# Fitting a helical minibinder to a ribonuclease P protein

How can two helices grip a surface that is partly oily, partly polar and dotted with charges? That is the problem posed by this site on the protein component of ribonuclease P from an Armatimonadota bacterium. Glycines and serines line a helical face, flanked by loops and by larger hydrophobic and charged side chains.

Target sequence: MLPRKERLTDSEEFGQVFRRGRGVGGPLMLLKALKVRDDRVRVGVSVSRKLGKAVARNRAKRLLREAARRYVGAIRPGYDVVLVAKEGLASASFQEIVGSLGSLLFQARLLCSRRSPAESSSG

Starting binder, 68 residues: SAEEEAAYAARRYIKIQREYIKLRKSGKTGEEAKERAKKVYEQMNKDFKAFEKAMEAYLEEQAKKENQ

Predicted structure:
Amino acid sequence: MLPRKERLTDSEEFGQVFRRGRGVGGPLMLLKALKVRDDRVRVGVSVSRKLGKAVARNRAKRLLREAARRYVGAIRPGYDVVLVAKEGLASASFQEIVGSLGSLLFQARLLCSRRSPAESSSG
Amino acid sequence: SAEEEAAYAARRYIKIQREYIKLRKSGKTGEEAKERAKKVYEQMNKDFKAFEKAMEAYLEEQAKKENQ
């Protein structure tokens, strides 16, 4: 699950990314990203009622946040990112979501070489 | 360049993923349709691995350029 410090949940801040952010899209999701002044990285998710019923929407939110968790350490510092699910995501596997997200982050020039095992010495 | 190769791999992955999603949505249930969906799914996984490799190479190149 995406850590709380890296979740974008405030509605006004979310709206700013949606309105002002630069967007790239794919078949499973739209990615919007907005430069912010701090060195933080936060990821918010949006799943409309069109995707399905509550169970399906909650699954989509969970998988998107988990996919974001895999990339958050490689996202360029100082960005708020919003992921907007498209209908195709409702039946997508986790690997499909991860692959789509990685491709969109690359296209948006948000992938940055600050990797290395800073997260954990245990690997 | 590593950027161009990563961009190509990313576009290719998104294209095959789009194809797989279309097949899933079509609702076709025949043996031929199942076989095609399986082949497309397998190719999609291969293209994902290619994208991962290309992305890692791109990120390595970027790290070298920032070396002083």

All structures here are computed, and every verdict on binding comes from scoring their interfaces, with nothing measured. Each mutant is built on and compared with the current lead, initially the starting binder. Changes always refer to binder residues.

Mutant 1. Arg24Pro, in the first helix, is predicted to impair binding. The arginine forms a salt bridge with the target's Glu96 and hydrogen bonds to the side chain and backbone of its Ser91. Proline can do neither and tends to disrupt helices, which may be why no reliable complex emerges.

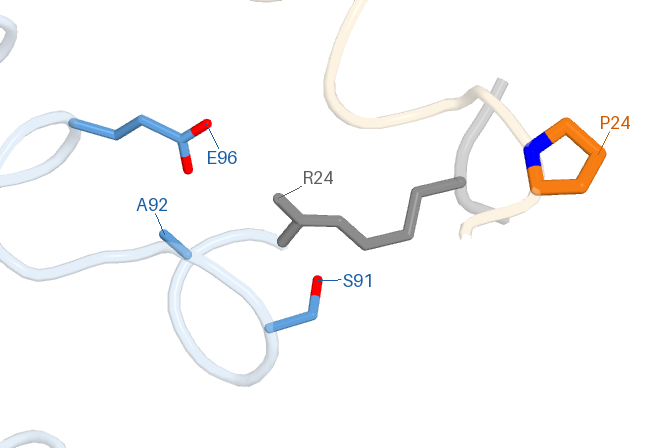
Arg24Pro near target Ser91, Ala92 and Glu96, with the old side chain gray, the new one orange and target residues blue. Throughout, dashed lines are the polar contacts of just the one model drawn; only those that persist from model to model count as bonds in the text.

Mutant 2. Arg24Tyr also impairs predicted binding, leaving the binder's placement uncertain. Tyrosine fits a helix more readily than proline and can hydrogen bond, but it offers the target's Glu96 no positive charge. The loss of arginine's own chemistry probably matters in both cases.

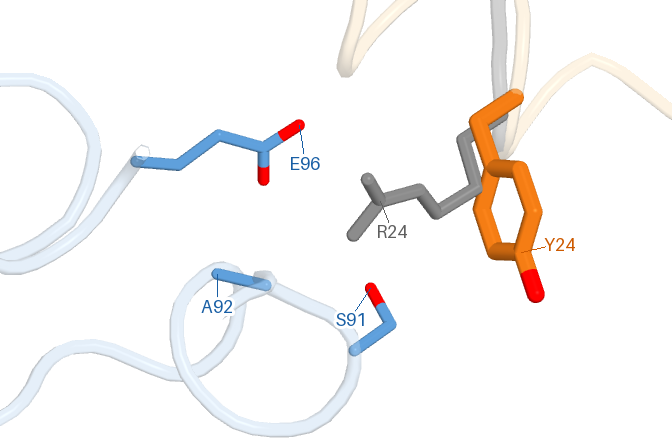
Arg24Tyr beside target Ser91, Ala92 and Glu96.

Mutant 3. Ala10Glu/Tyr20Glu, both in the first helix, is predicted to impair binding. Ala10 only grazes the target's Ser103 and Phe106, while Tyr20 rests against its Glu96. The new carboxylates could face an aromatic ring and a like charge, respectively, but the mutant has no dependable pose and neither change can be blamed alone.

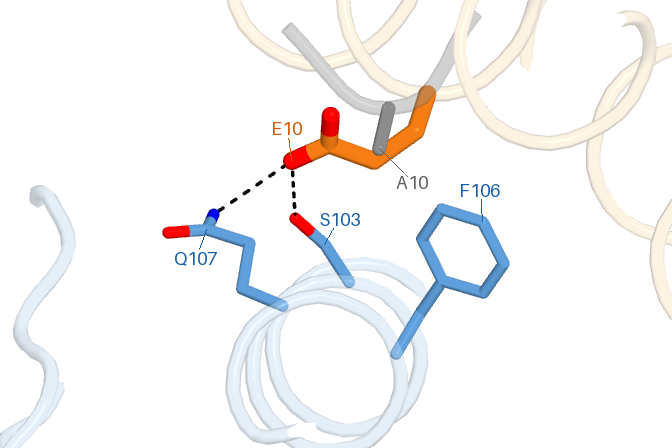
Ala10Glu with target Ser103, Phe106 and Gln107.

Mutant 4. With Gln17Arg, modelled binding is impaired. This first-helix glutamine lies against the target's Pro27 and Leu28 and hydrogen bonds to the backbone of Glu96. Arginine may be too long for that space despite the nearby acid, though the model is too uncertain to show it.

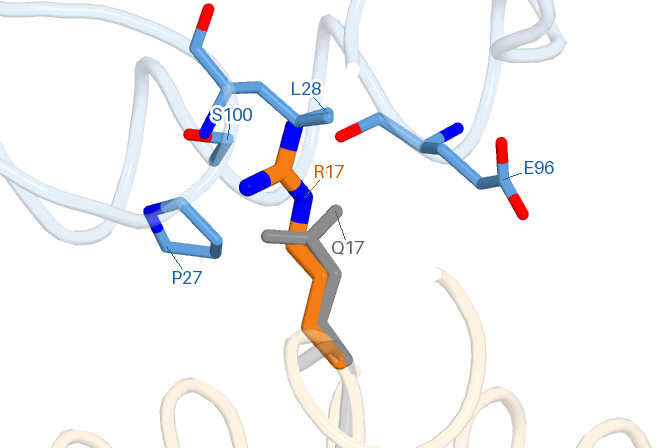
Gln17Arg laid onto the earlier design's pose, with target Pro27, Leu28, Glu96 and Ser100.

Mutant 5. Asn45Asp, in the second helix, leaves predicted binding about the same. Asparagine hydrogen bonds to the target's Gln95, which aspartate hardly reaches, so that bond seems to contribute little. The starting binder remains the current lead.

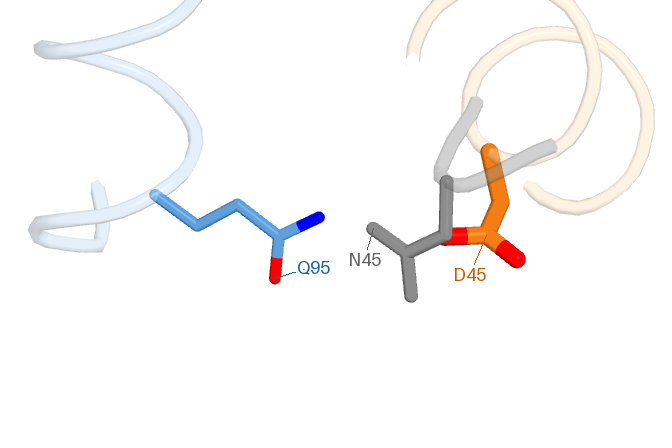
Asn45Asp next to target Gln95.

Mutant 6. Glu3Ser/Arg24Asn is expected to impair binding. It removes salt bridges at both ends of the first helix, from Glu3 to the target's Arg109 and from Arg24 to its Glu96. Short, neutral side chains cannot replace either pairing, and the binder finds no convincing position. The two effects cannot be separated here.

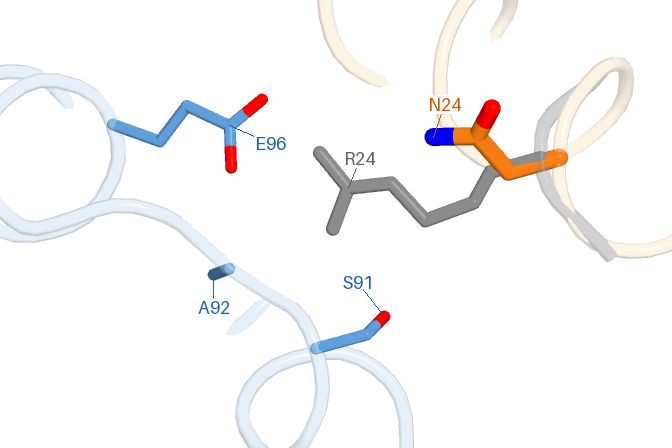
Arg24Asn laid onto the earlier design's pose, with target Ser91, Ala92 and Glu96.

Mutant 7. Ala10Asn/Gln17His is predicted to improve binding greatly. Where alanine made only glancing contact, Asn10 hydrogen bonds to the target's Ser103 and nestles against that serine and Phe106. His17 keeps the contact with target Leu28, leaves Pro27, and both touches and hydrogen bonds to Glu96. Nearby, the binder's Tyr13 reaches Ser103 while its Ile14 loses contact. Compact polar groups appear to suit this stretch, although the credit belongs to the pair. This becomes the current lead.

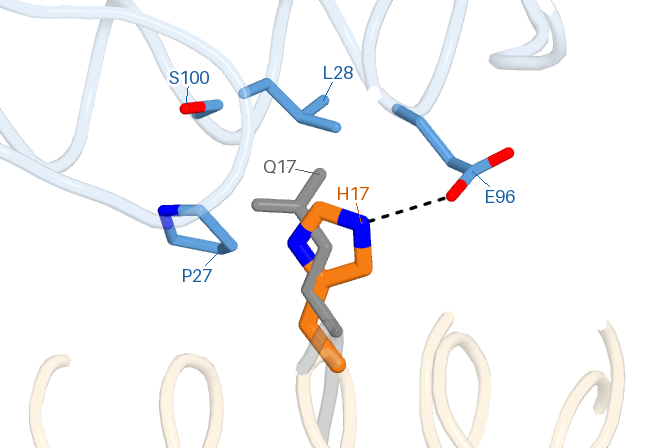
Gln17His among target Pro27, Leu28, Glu96 and Ser100.

Mutant 8. Leu59Phe, late in the second helix, improves predicted binding and is carried forward. Both side chains meet the target's Leu111 and Cys112, and the broader ring plausibly covers this hydrophobic patch better. Distant contacts shift too: the binder's His17 picks up target Pro27 and its Arg18 bonds to the backbone of target Gly25, while its Ala7, Tyr13 and Tyr20 each lose a contact.

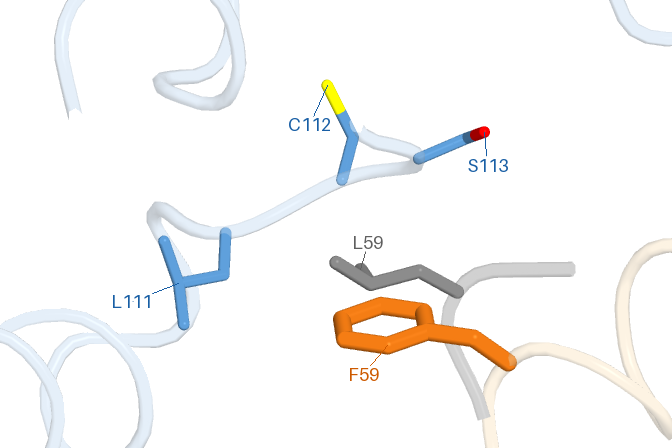
Leu59Phe with target Leu111, Cys112 and Ser113.

Mutant 9. Phe51Leu is predicted to impair binding severely. From the second helix, Phe51 lies against the target's Ser103 and Phe106, whereas leucine retains only Ser103. The binder's His17 also packs less against target Glu96. Hydrophobicity alone seems insufficient here, with the ring's reach toward Phe106 the likely missing ingredient.

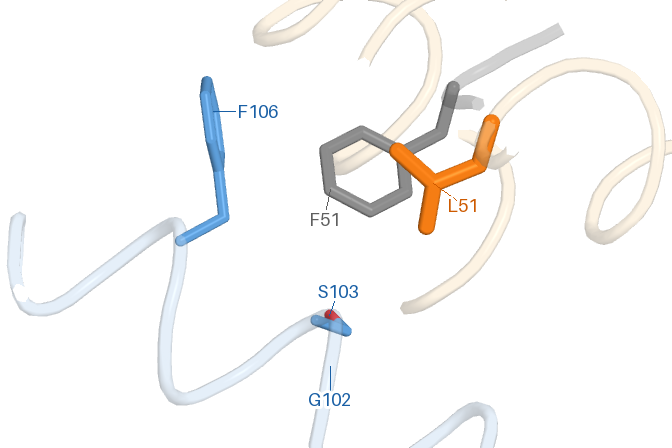
Phe51Leu facing target Gly102, Ser103 and Phe106.

Mutant 10. Glu3Leu/Phe59Ser sharply impairs computed binding, and no trustworthy arrangement is found. Leucine cannot keep the salt bridge to the target's Arg109, and serine is a small, polar substitute for the ring covering its Leu111 and Cys112. Either loss, or both, could be responsible.

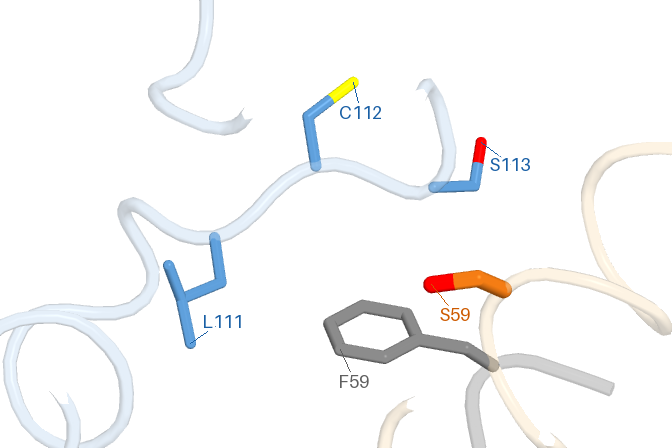
Phe59Ser near target Leu111, Cys112 and Ser113.

Mutant 11. Ile21Val, in the first helix, is predicted to improve binding and gives the new current lead. Isoleucine touches the target's Pro27 and Leu28, but valine, one carbon smaller, touches only Pro27. Meanwhile the binder's Arg18 settles against target Gly26, though close to the like charge of Lys86, and its Arg24 moves a backbone hydrogen bond from target Ser91 to Gly88. Less bulk may let the helix seat more comfortably.

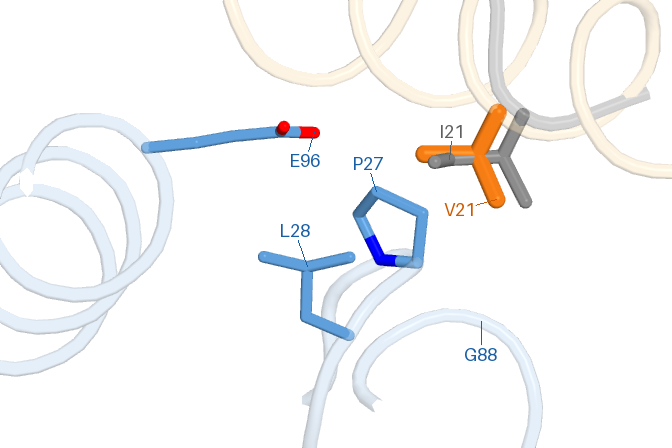
Ile21Val with target Pro27, Leu28, Gly88 and Glu96.

Mutant 12. Tyr58Phe makes no real difference to predicted binding and is not kept. Either ring leans from the second helix onto the target's Phe106, suggesting that the hydroxyl is dispensable.

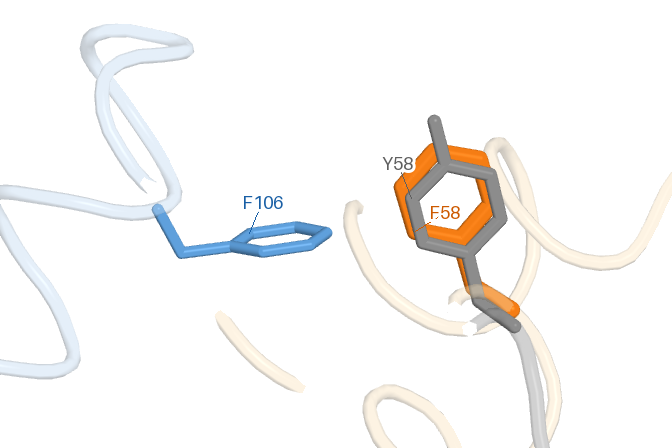
Tyr58Phe beside target Phe106.

Mutant 13. Modelled binding is impaired by Ala6Leu. Both side chains touch the target's Phe106 from the first helix, and the binder's Glu3 and Ala7 now touch it as well. However, its Asn10 loses a hydrogen bond to the backbone of target Ser103, and its Tyr13 shifts from Ser103 to Gly99. The extra bulk probably nudges the helix out of a better fit.

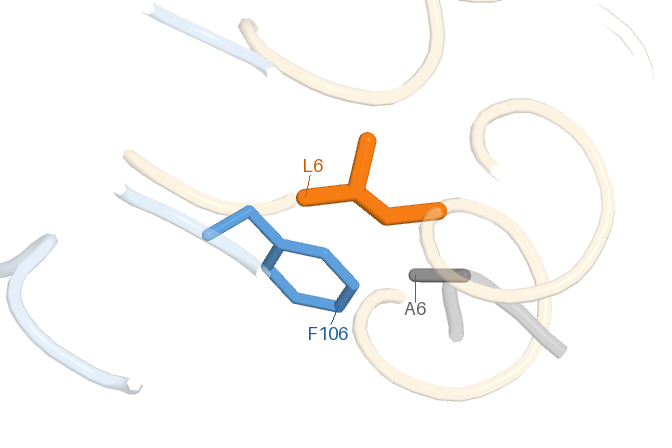
Ala6Leu beside target Phe106.

Mutant 14. Lys38Arg/Glu52Met is predicted to impair binding. Neither second-helix position holds a steady contact with the target before or after. The binder's Arg18 moves away from target Gly26 and Lys86, but the contacts do not clearly explain the result.

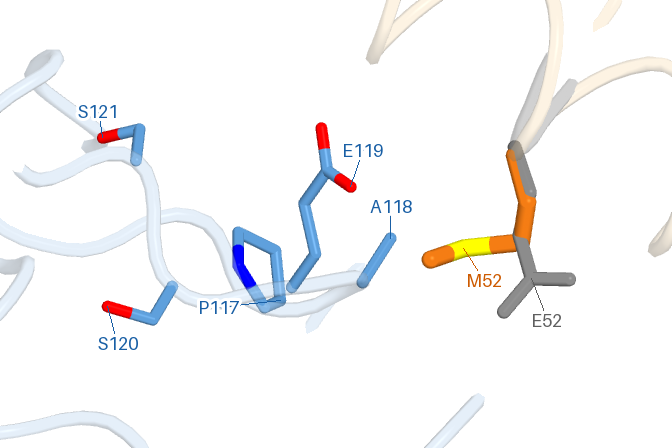
Glu52Met with target Pro117, Ala118, Glu119, Ser120 and Ser121.

Mutant 15. Predicted binding holds level with Tyr41Glu, which is not adopted. Neither side chain at this second-helix position engages the target consistently. Arg18 of the binder shifts just as in the previous mutant, so that movement is unlikely to explain the earlier decline by itself.

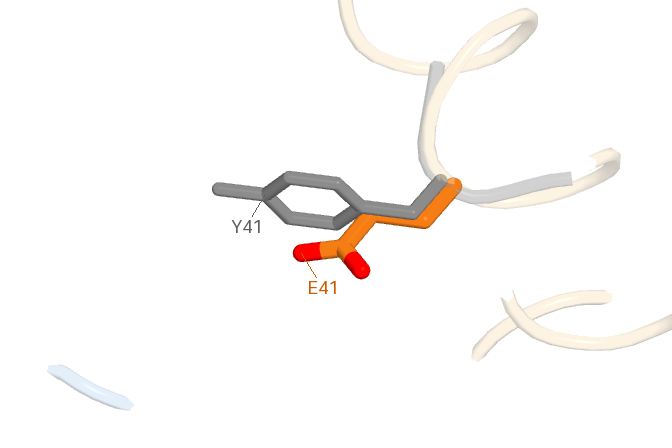
Tyr41Glu, with no target residue close enough to draw.

Mutant 16. Glu35Ala/Lys64Arg leaves expected binding essentially unchanged, and the current lead stands. Both positions are in the second helix, without lasting target contacts in either form. A salt bridge from the binder's Lys25 to the target's Glu87 disappears, as does the proximity of binder Arg18 to target Lys86. These effects may be small or may cancel.

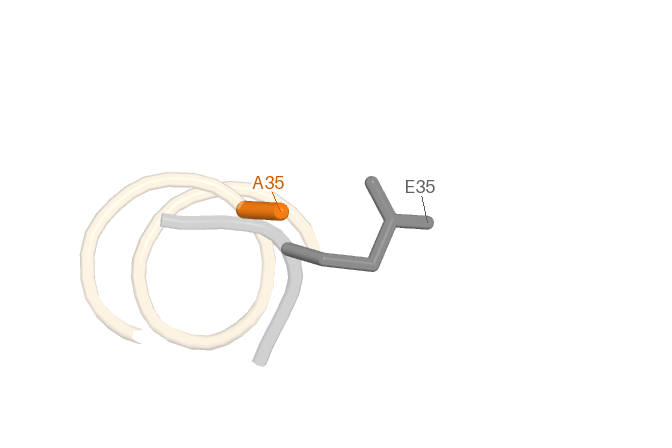
Glu35Ala, with no target residue close enough to draw.

Mutant 17. Arg24Glu is predicted to impair binding heavily. Arginine bonds to the target's Ser91 and Gly88 backbone and pairs with its Glu96, whereas glutamate merely brushes Ser91. Reversing the charge removes that network and probably adds repulsion from Glu96.

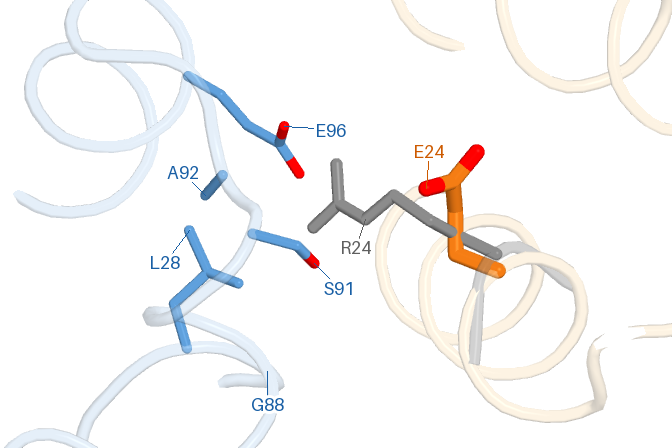
Arg24Glu with target Leu28, Gly88, Ser91, Ala92 and Glu96.

The best design overall is mutant 11, carrying Ala10Asn/Gln17His/Ile21Val/Leu59Phe. It is predicted to bind far better than the starting binder, and its interface is modelled with confidence.

Final sequence: SAEEEAAYANRRYIKIHREYVKLRKSGKTGEEAKERAKKVYEQMNKDFKAFEKAMEAYFEEQAKKENQ

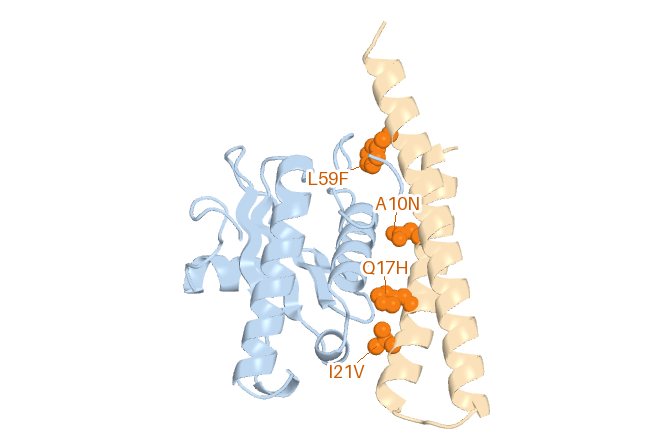
The final complex, with the target pale blue, the binder pale orange and the side chains that differ from the start as orange spheres.

What does this target want from a binder? Along the first helix, the predictions favor arginine at position 24, pairing with the target's Glu96 and bonding to Ser91 and Gly88. They favor Asn10 and His17, tested together, as compact hydrogen-bonding partners for target Ser103 and Glu96. Small side chains do better at two packing positions: Ala6 against target Phe106 and Val21 against Pro27. Glu3 opposite target Arg109 is reasonable to keep, though it is never changed alone.

On the second helix, the predictions favor aromatic rings: Phe51 against the target's Ser103 and Phe106, and Phe59 over its Leu111, Cys112 and Ser113. Tyrosine and phenylalanine serve equally at position 58.

The models argue against replacing Arg24, especially with an acid, and against leucine at 6 or 51 and arginine at 17. Changes at positions without steady target contact bring no predicted gain.